# Shaping a nanobody against dephospho-CoA kinase

The starting design was a 118-residue nanobody that had no reliable predicted placement on its target, dephospho-CoA kinase, the enzyme that completes coenzyme A synthesis. All structures and outcomes here were computed by a prediction model, not measured in an assay.

Target sequence: MSPIKIALTGGIACGKSNVAQLFENLGTEVISLDELSRQVVVPGSAGLSELVDHFGDSILEADKSLDRKVLREILLDNKANQQLIEDILHPKILEKMQMAIKNSKKSLIIVEIPLLVEKNLAYLFDRAIIIDCNEQNQLKRLIKRENIDKNSAKSLIYTQTSAENRLKLADQLPIDVIENNSEIFELKQKVQNLYQKLINL

Starting nanobody: EVQLVESGGGLVQPGRSLTLSCAASGFISSDFVMGWYRQAPGKQRELVAAIKDGRTLYADSVKGRFTISRDNAKNSIYLQMNSLRPEDTALYYCAAKVFLLDEFSDYWGQGTQVTVSS

Backbone model:
């Protein structure tokens, strides 16, 4: 029986990683899309090999790992390079994600995707969990965590889609919203309650 | 290699205007945040204005006086600064926040000085 596929997303500094950890502690399989993205370009991977075929050995460090700085500069050289690299890597990232889902022995699998809306990936999932918090808490947490001023923190929030726009995911799939404006204890209770709902579907 | 080069700074009297320009080498998609930051002596660098996909964000202290704009064909951003005040005196930096390979990278210019004094 295939697991229920759940996307976990939310605003910066709203506690998505804490929620992911709490679900993992309850026995849910949790996958980070960012980690899969790194895995597709490790030494020996098909992703790195194809990049080398296109761009040459100049994208490699001395130890044969990907020189991410060089690759980033190639990406920023022109739009065609950006498209080519995305076309090489995107299918491999999705294949790794889908294989992890297929091989899961759990009834629930959560895929952590900070940019779910921006990357238009909701179609891959049965449900989404959205971690929300008010802007005042986002600002306070970012200022403390990054040691930056208020306006710089606003700029980081601005790099993502709006909380309102994330809630529009309800037009595509069932959503569950966890509001994280309080202490970790209250967040843990909310996660436990949601977990019980999800395992009884 | 992405480089950001600011220009247009100078000495101006209070109440006057300046336009700052920032040219970027390479391809900076409109999806990436570009912006202006400033740093006065003895203070931390602070955001002045940012732009992404035509949407703009301003620091409260400059809202209504400053306007950021972007010319994707020239790979450039601009800061129109009207009604300048002595407290706007600072070194102004152009910055790009680039998200590629599932990582953010910041690129900064060298800065251009704006001095507002009578």
């Amino acid at each position: 029986m295939s697991p229920i596929k759940i996307a976990l997303t939310g605003g910066i500094a709203c506690g998505k990683s804490n929620v992911a950890q709490l679900f993992e502690n309850l026995g849910t399989e949790v996958i980070s899309l960012d980690e899969l993205s790194r895995q597709v370009v490790v030494p020996g991977s098909a992703g790195l090999s194809e990049l080398v075929d296109h761009f040459g050995d100049s994208i490699l460090e001395a130890d044969k790992s990907l020189d991410r700085k060089v690759l980033r500069e190639i990406l920023l050289d022109n739009k065609a390079n950006q498209q080519l690299i995305e076309d090489i890597l995107h299918p491999k990232i999705l294949e790794k994600m889908q294989m992890a889902i297929k091989n899961s022995k759990k009834s629930l699998i959560i895929v952590e995707i900070p940019l779910l809306v921006e990357k238009n990936l909701a179609y891959l999932f049965d449900r989404a969990i959205i971690i929300d918090c008010n802007e005042q808490n986002q600002l306070k947490r970012l200022i403390k965590r990054e040691n930056i001023d208020k306006n710089s923190a606003k700029s980081l929030i601005y790099t993502q889609t709006s909380a309102e726009n994330r809630l529009k995911l309800a037009d595509q799939l069932p959503i569950d919203v966890i509001e994280n404006n309080s202490e970790i204890f209250e967040l843990k209770q909310k996660v436990q309650n949601l977990y019980q709902k999800l395992i009884n579907l | 290699e992405v480089q950001l080069v600011e220009s247009g700074g100078g000495l101006v009297q209070p109440g006057r205007s300046l336009t700052l320009s920032c040219a970027a080498s390479g391809f900076i998609s409109s999806d990436f945040v570009m912006g202006w930051y400033r740093q006065a002596p003895g203070k931390q660098r602070e955001l002045v204005a940012a732009i992404k996909d035509g949407r703009t964000l301003y620091a409260d202290s400059v809202k209504g006086r400053f306007t950021i704009s972007r010319d994707n064909a020239k790979n450039s951003i601009y800061l129109q600064m009207n009604s300048l005040r002595p407290e706007d005196t600072a070194l102004y930096y152009c910055a790009a926040k680039v998200f590629l390979l599932d990582e953010f990278s910041d690129y900064w210019g060298q800065g251009t000085q704006v001095t507002v004094s009578s």

Residues are numbered sequentially along each chain, not by an antibody scheme. Each mutant was built on, and compared with, the best nanobody so far, called the baseline.

## 1. F27M+L100M

F27M+L100M scored below the starting design and was dropped. It put flexible methionines in place of an aromatic ring in CDR1 and a branched side chain in CDR3. Neither design docked convincingly, so contacts could not explain the difference.

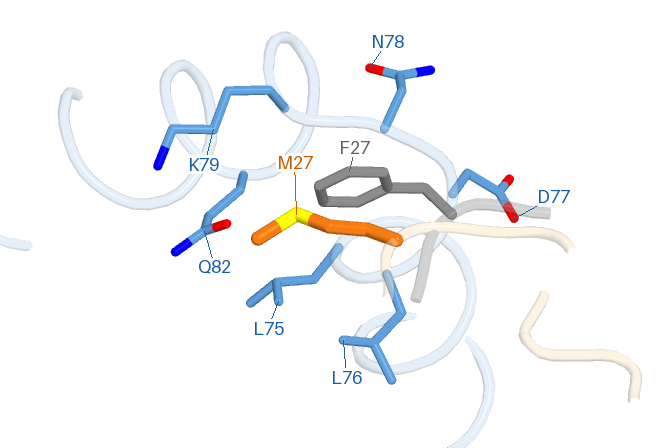
F27M, with the old side chain in gray, the new one in orange and target residues L75 to K79 and Q82 in blue. Throughout, dashed lines are the polar contacts of just the one model drawn; the text goes by what most predictions agree on, which may be fewer bonds.

## 2. L57R+S105D

With L57R+S105D, the modelled interaction got weaker. The pair added a positive charge to CDR2 and a negative one to CDR3, but the nanobody's placement stayed uncertain, leaving the cause unclear.

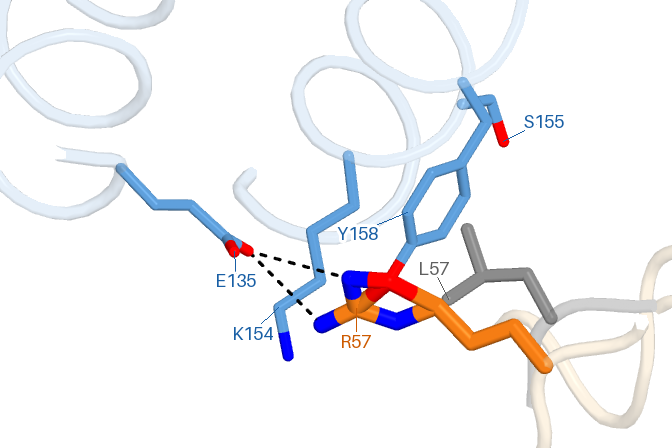
L57R with target residues E135, K154, S155 and Y158.

## 3. F104L+Y107F

F104L+Y107F was predicted to be harmless, though no improvement. CDR3 gave up a ring at one position and a hydroxyl at the other, and there was still no dependable interface to inspect. The starting design remained the baseline.

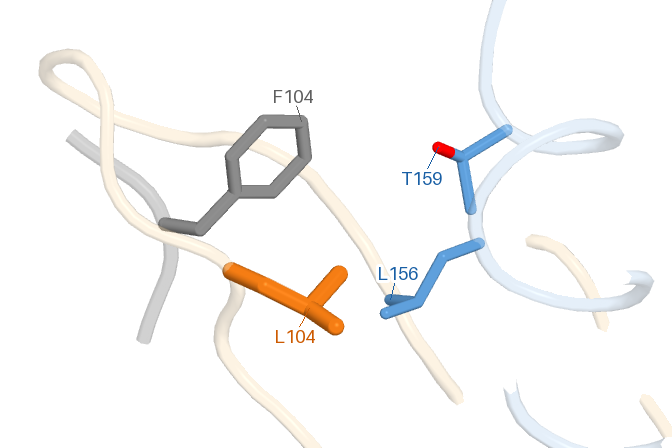
F104L with target residues L156 and T159.

## 4. E103W

E103W underperformed in silico and was set aside. Trading an acidic CDR3 residue for a large aromatic one did not settle the nanobody on the target, so no particular contact could be blamed.

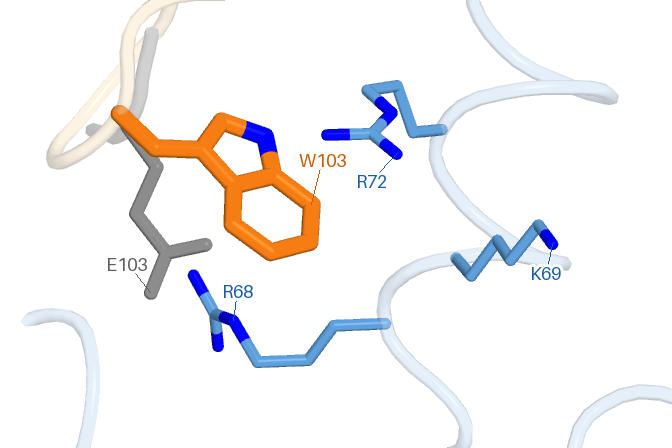
E103W with target residues R68, K69 and R72.

## 5. L57Y+S105T

L57Y+S105T outperformed the starting design in silico and became the baseline. The nanobody now had a defined position, with Y57 in CDR2 against target Y158 and T105 in CDR3 against target L76.

Tyrosine offers a broad face to another aromatic ring, and threonine has a methyl group, absent in serine, that can meet a leucine. Either could have helped anchor the nanobody, but their contributions could not be separated.

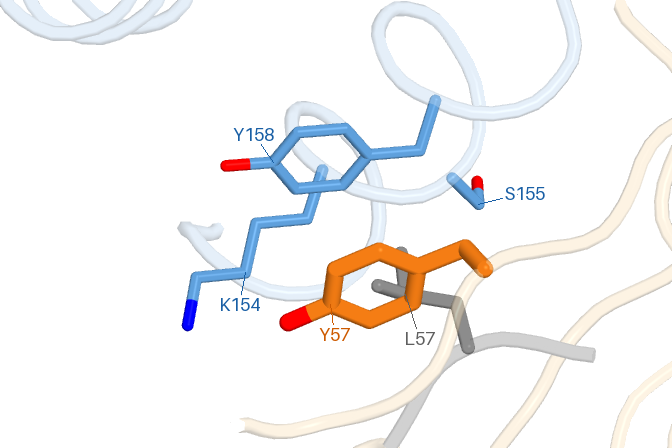
L57Y with target residues K154, S155 and Y158.

## 6. K97R

K97R made the modelled interaction much stronger and was carried forward. The CDR3 lysine had only grazed target S155, whereas arginine rested against target L156, and the whole nanobody shifted.

Binder V2 now met target L76, and binder F27 formed a backbone-to-backbone hydrogen bond with that same residue. In exchange, binder F27, F32 and L100 lost their respective contacts with target D77, L76 and L75, and binder E1 came near the similarly charged target E73. Since the mutation preserved charge, the gain probably came from arginine's larger, flatter tip and the new seating it allowed.

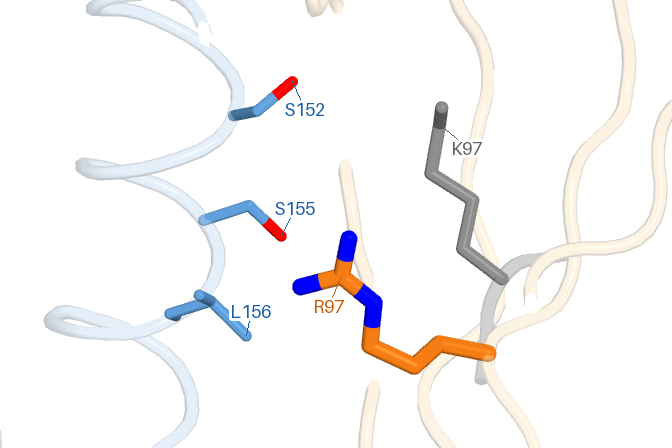
K97R with target residues S152, S155 and L156.

## 7. K52Q+R97E

K52Q+R97E scored far below the baseline. Binder K52 had lain against target T159 and binder R97 against target L156, but the mutant could no longer be placed reliably. Shortening position 97 and reversing its charge was a plausible cause, given that site's sensitivity, although K52Q may have contributed.

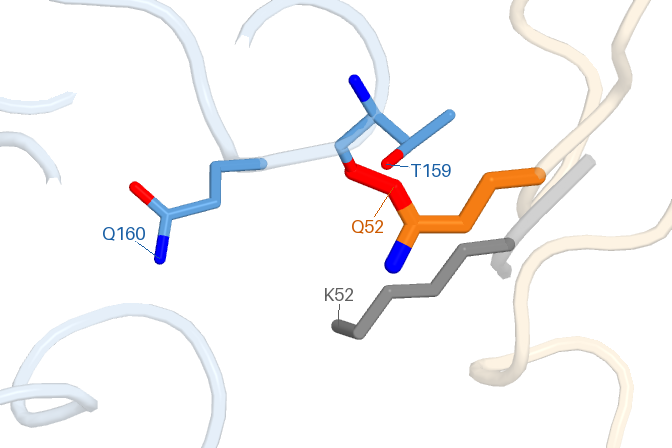
K52Q with target residues T159 and Q160.

## 8. T105Y

T105Y was predicted to be very harmful. In the baseline, binder T105 sat against target R72 and hydrogen-bonded to it; with tyrosine, no convincing complex remained. Both side chains carry a hydroxyl, but tyrosine holds it much farther out on a bulky ring, which suggests that this spot needed a compact residue.

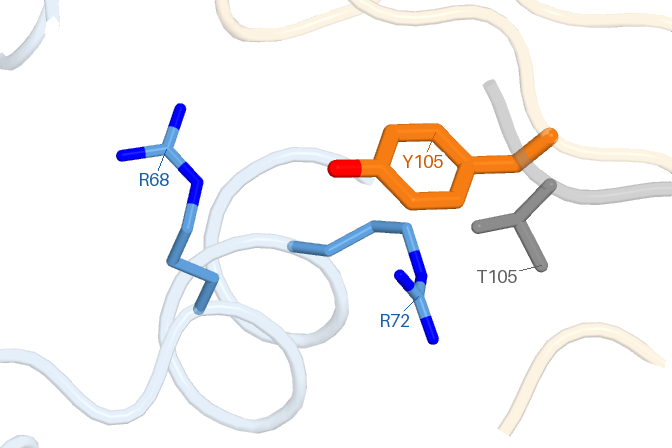
T105Y with target residues R68 and R72.

## 9. L101K

The modelled interaction got much weaker with L101K. This CDR3 leucine had nestled among target S37, V41 and R68, and replacing it left the docking uncertain. Lysine likely spoiled the nonpolar fit while bringing a positive charge close to that of R68.

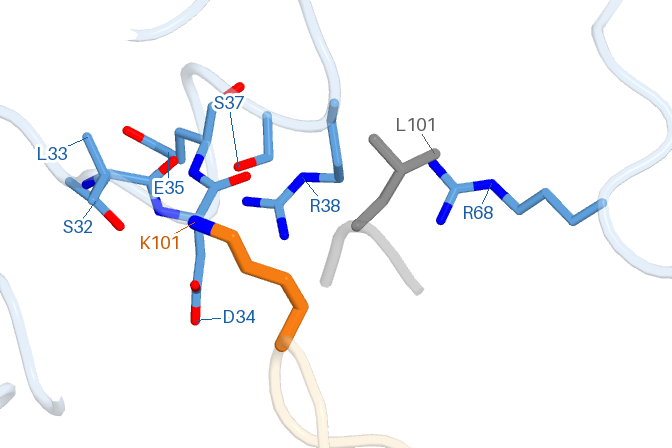
L101K laid onto the earlier design's pose, with target residues including D34, S37, R38 and R68.

## 10. S29F+D102G

S29F+D102G underperformed by a wide margin in silico. Binder S29 had only brushed target Q82, but binder D102 had touched target D34 and formed salt bridges with target R38 and R68. The mutant had no settled placement. Removing the acid and loosening CDR3 with glycine seemed the likelier cause, though the bulky F29 was not tested alone.

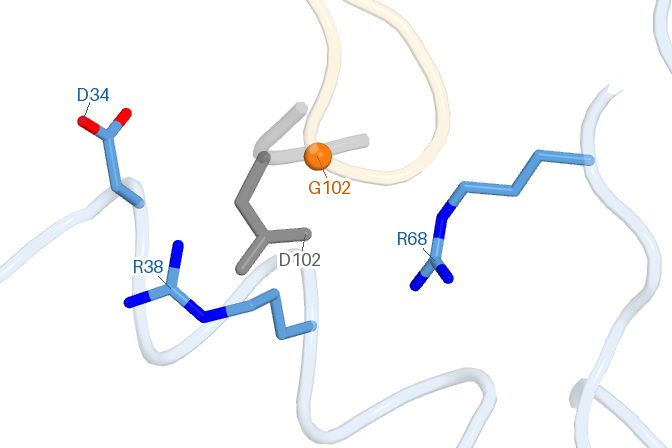
D102G with target residues D34, R38 and R68.

## 11. R55K+L100F

R55K+L100F scored above the baseline and replaced it. Binder L100 had contacted target L71 and R72; phenylalanine kept both and also reached L75 and I85. In CDR2, R55 had lain against target Q160 and T161, while K55 met T159 and hydrogen-bonded to the Q160 backbone.

Nearby, binder L101 left target S37 and gained a backbone hydrogen bond to target R68. Binder D102 lost its salt bridge to R68 and sat close to the negative charge of target D34. Fuller coverage of the hydrophobic patch, the new hydrogen bonds, or both may have outweighed those costs.

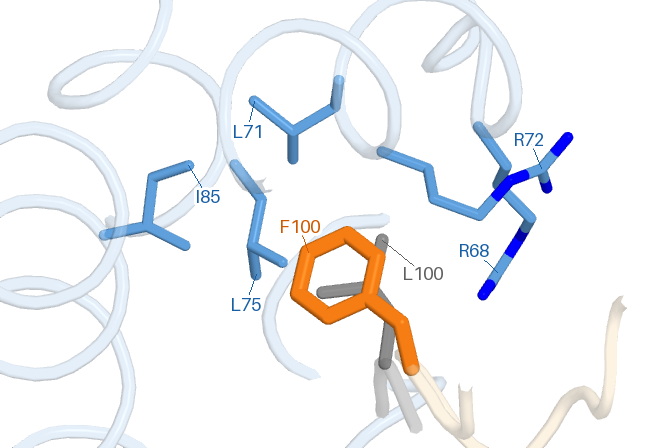
L100F with target residues R68, L71, R72, L75 and I85.

## 12. F27V+Y57W

F27V+Y57W was predicted to be harmful and was not kept. Valine preserved the backbone hydrogen bond to target L76 and the contacts with N78 and K79, but fell short of Q82. Tryptophan covered the same target residues as Y57 (N151, K154, S155 and Y158) without the hydrogen bond to N151. Either loss could account for the decline.

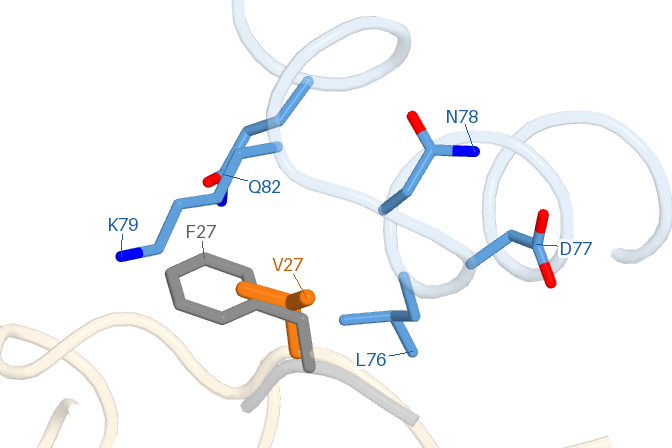
F27V with target residues L76 to K79 and Q82.

## 13. F32A+F100M

F32A+F100M scored about level with the baseline, which stayed in place. Alanine gave up the contact that binder F32 had made with target L75. Methionine held on to target L71, R72 and L75, and exchanged I85 for R68.

CDR3 also gained salt bridges, from D102 to target R68 and from E103 to target R68 and R72, and the like-charge pairing with target D34 disappeared. These changes may have offset the losses, which included binder V98's contact with R72 and binder L101's backbone hydrogen bond to R68.

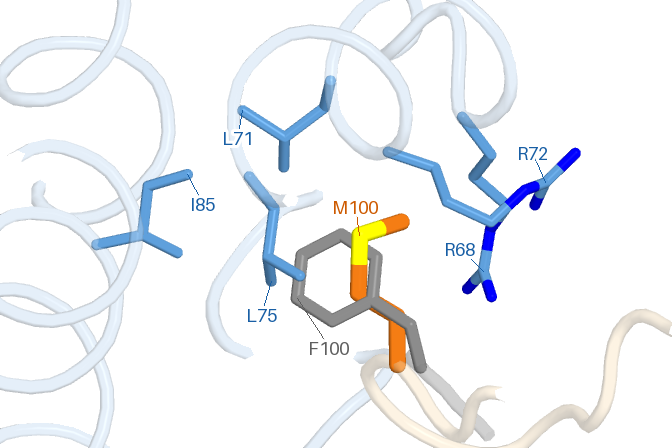
F100M with target residues R68, L71, R72, L75 and I85.

## 14. K55G+F100L

K55G+F100L left the modelled interaction far weaker. Glycine lost the lysine's hold on target T159 and Q160, and leucine no longer reached target L75 or I85. Binder V2 and L101 lost backbone hydrogen bonds, and new bonds from binder Q44 and K52 to target D149 and Q160 apparently did not compensate.

Leucine had served at position 100 in earlier baselines, so the size of the drop suggests that glycine at 55 carried a cost of its own.

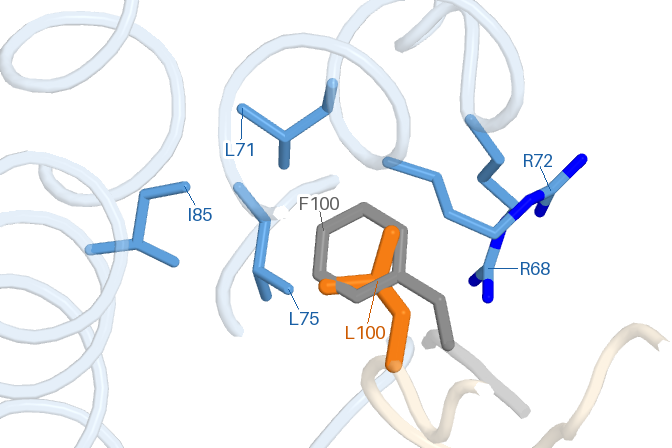
F100L with target residues R68, L71, R72, L75 and I85.

## 15. F27L+S29R

F27L+S29R scored far below the baseline, for reasons the contacts did not reveal. Leucine kept the backbone hydrogen bond to target L76 and the packing on N78, K79 and Q82. Arginine leaned on target Q82, which serine had only skimmed, and added a salt bridge to target E86. Extra contacts were no guarantee of a better prediction.

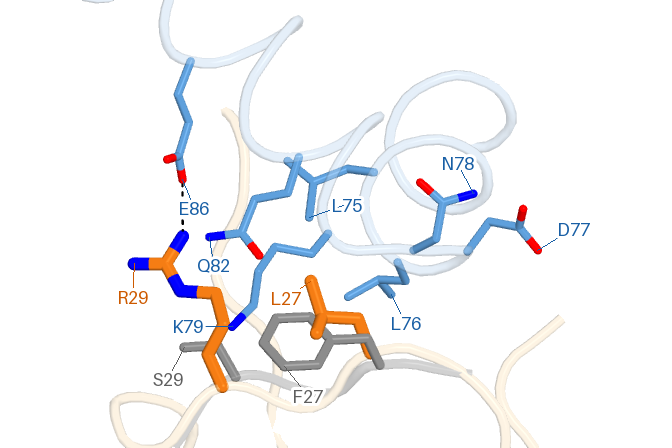
F27L+S29R with target residues L75 to K79, Q82 and E86.

## What this target wants from a binder

The best design was mutant 11, carrying R55K+L57Y+K97R+L100F+S105T. It scored far above the start, and its interface was predicted with moderate confidence.

Final nanobody: EVQLVESGGGLVQPGRSLTLSCAASGFISSDFVMGWYRQAPGKQRELVAAIKDGKTYYADSVKGRFTISRDNAKNSIYLQMNSLRPEDTALYYCAARVFFLDEFTDYWGQGTQVTVSS

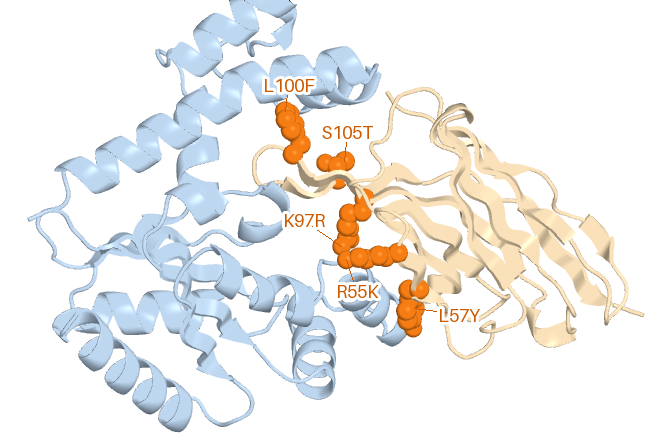
The final complex, with the target in pale blue, the binder in pale orange and side chains that differ from the start as orange spheres.

The predictions favor a CDR3 that complements the target helix around R68 to L76, where arginines mix with leucines. That means a large hydrophobic residue at binder position 100 (phenylalanine, though methionine held level alongside F32A), a nonpolar leucine at 101 and a compact hydrogen-bonding threonine at 105. An acid at 102 pairs with target R38, while binder Y107 hydrogen-bonds to target R72 and E73.

On the target's N151 to Q160 stretch, the favored CDR2 offers a tyrosine at 57, which both packs and hydrogen-bonds, and long lysines at 52 and 55. In CDR1, phenylalanine at 27 covers target N78, K79 and Q82; every mutant that replaced it underperformed, though each carried a second mutation. Arginine at 97 gave the only gain traced to a single mutation, yet was not among the final contacts, so it may act through loop shape or overall seating.

The predictions argue most directly against a bulky ring at 105, lysine at 101 and, in the starting design, tryptophan at 103. Paired mutations also warn against an acid at 97, glycine at 55 or 102, and large side chains at 29.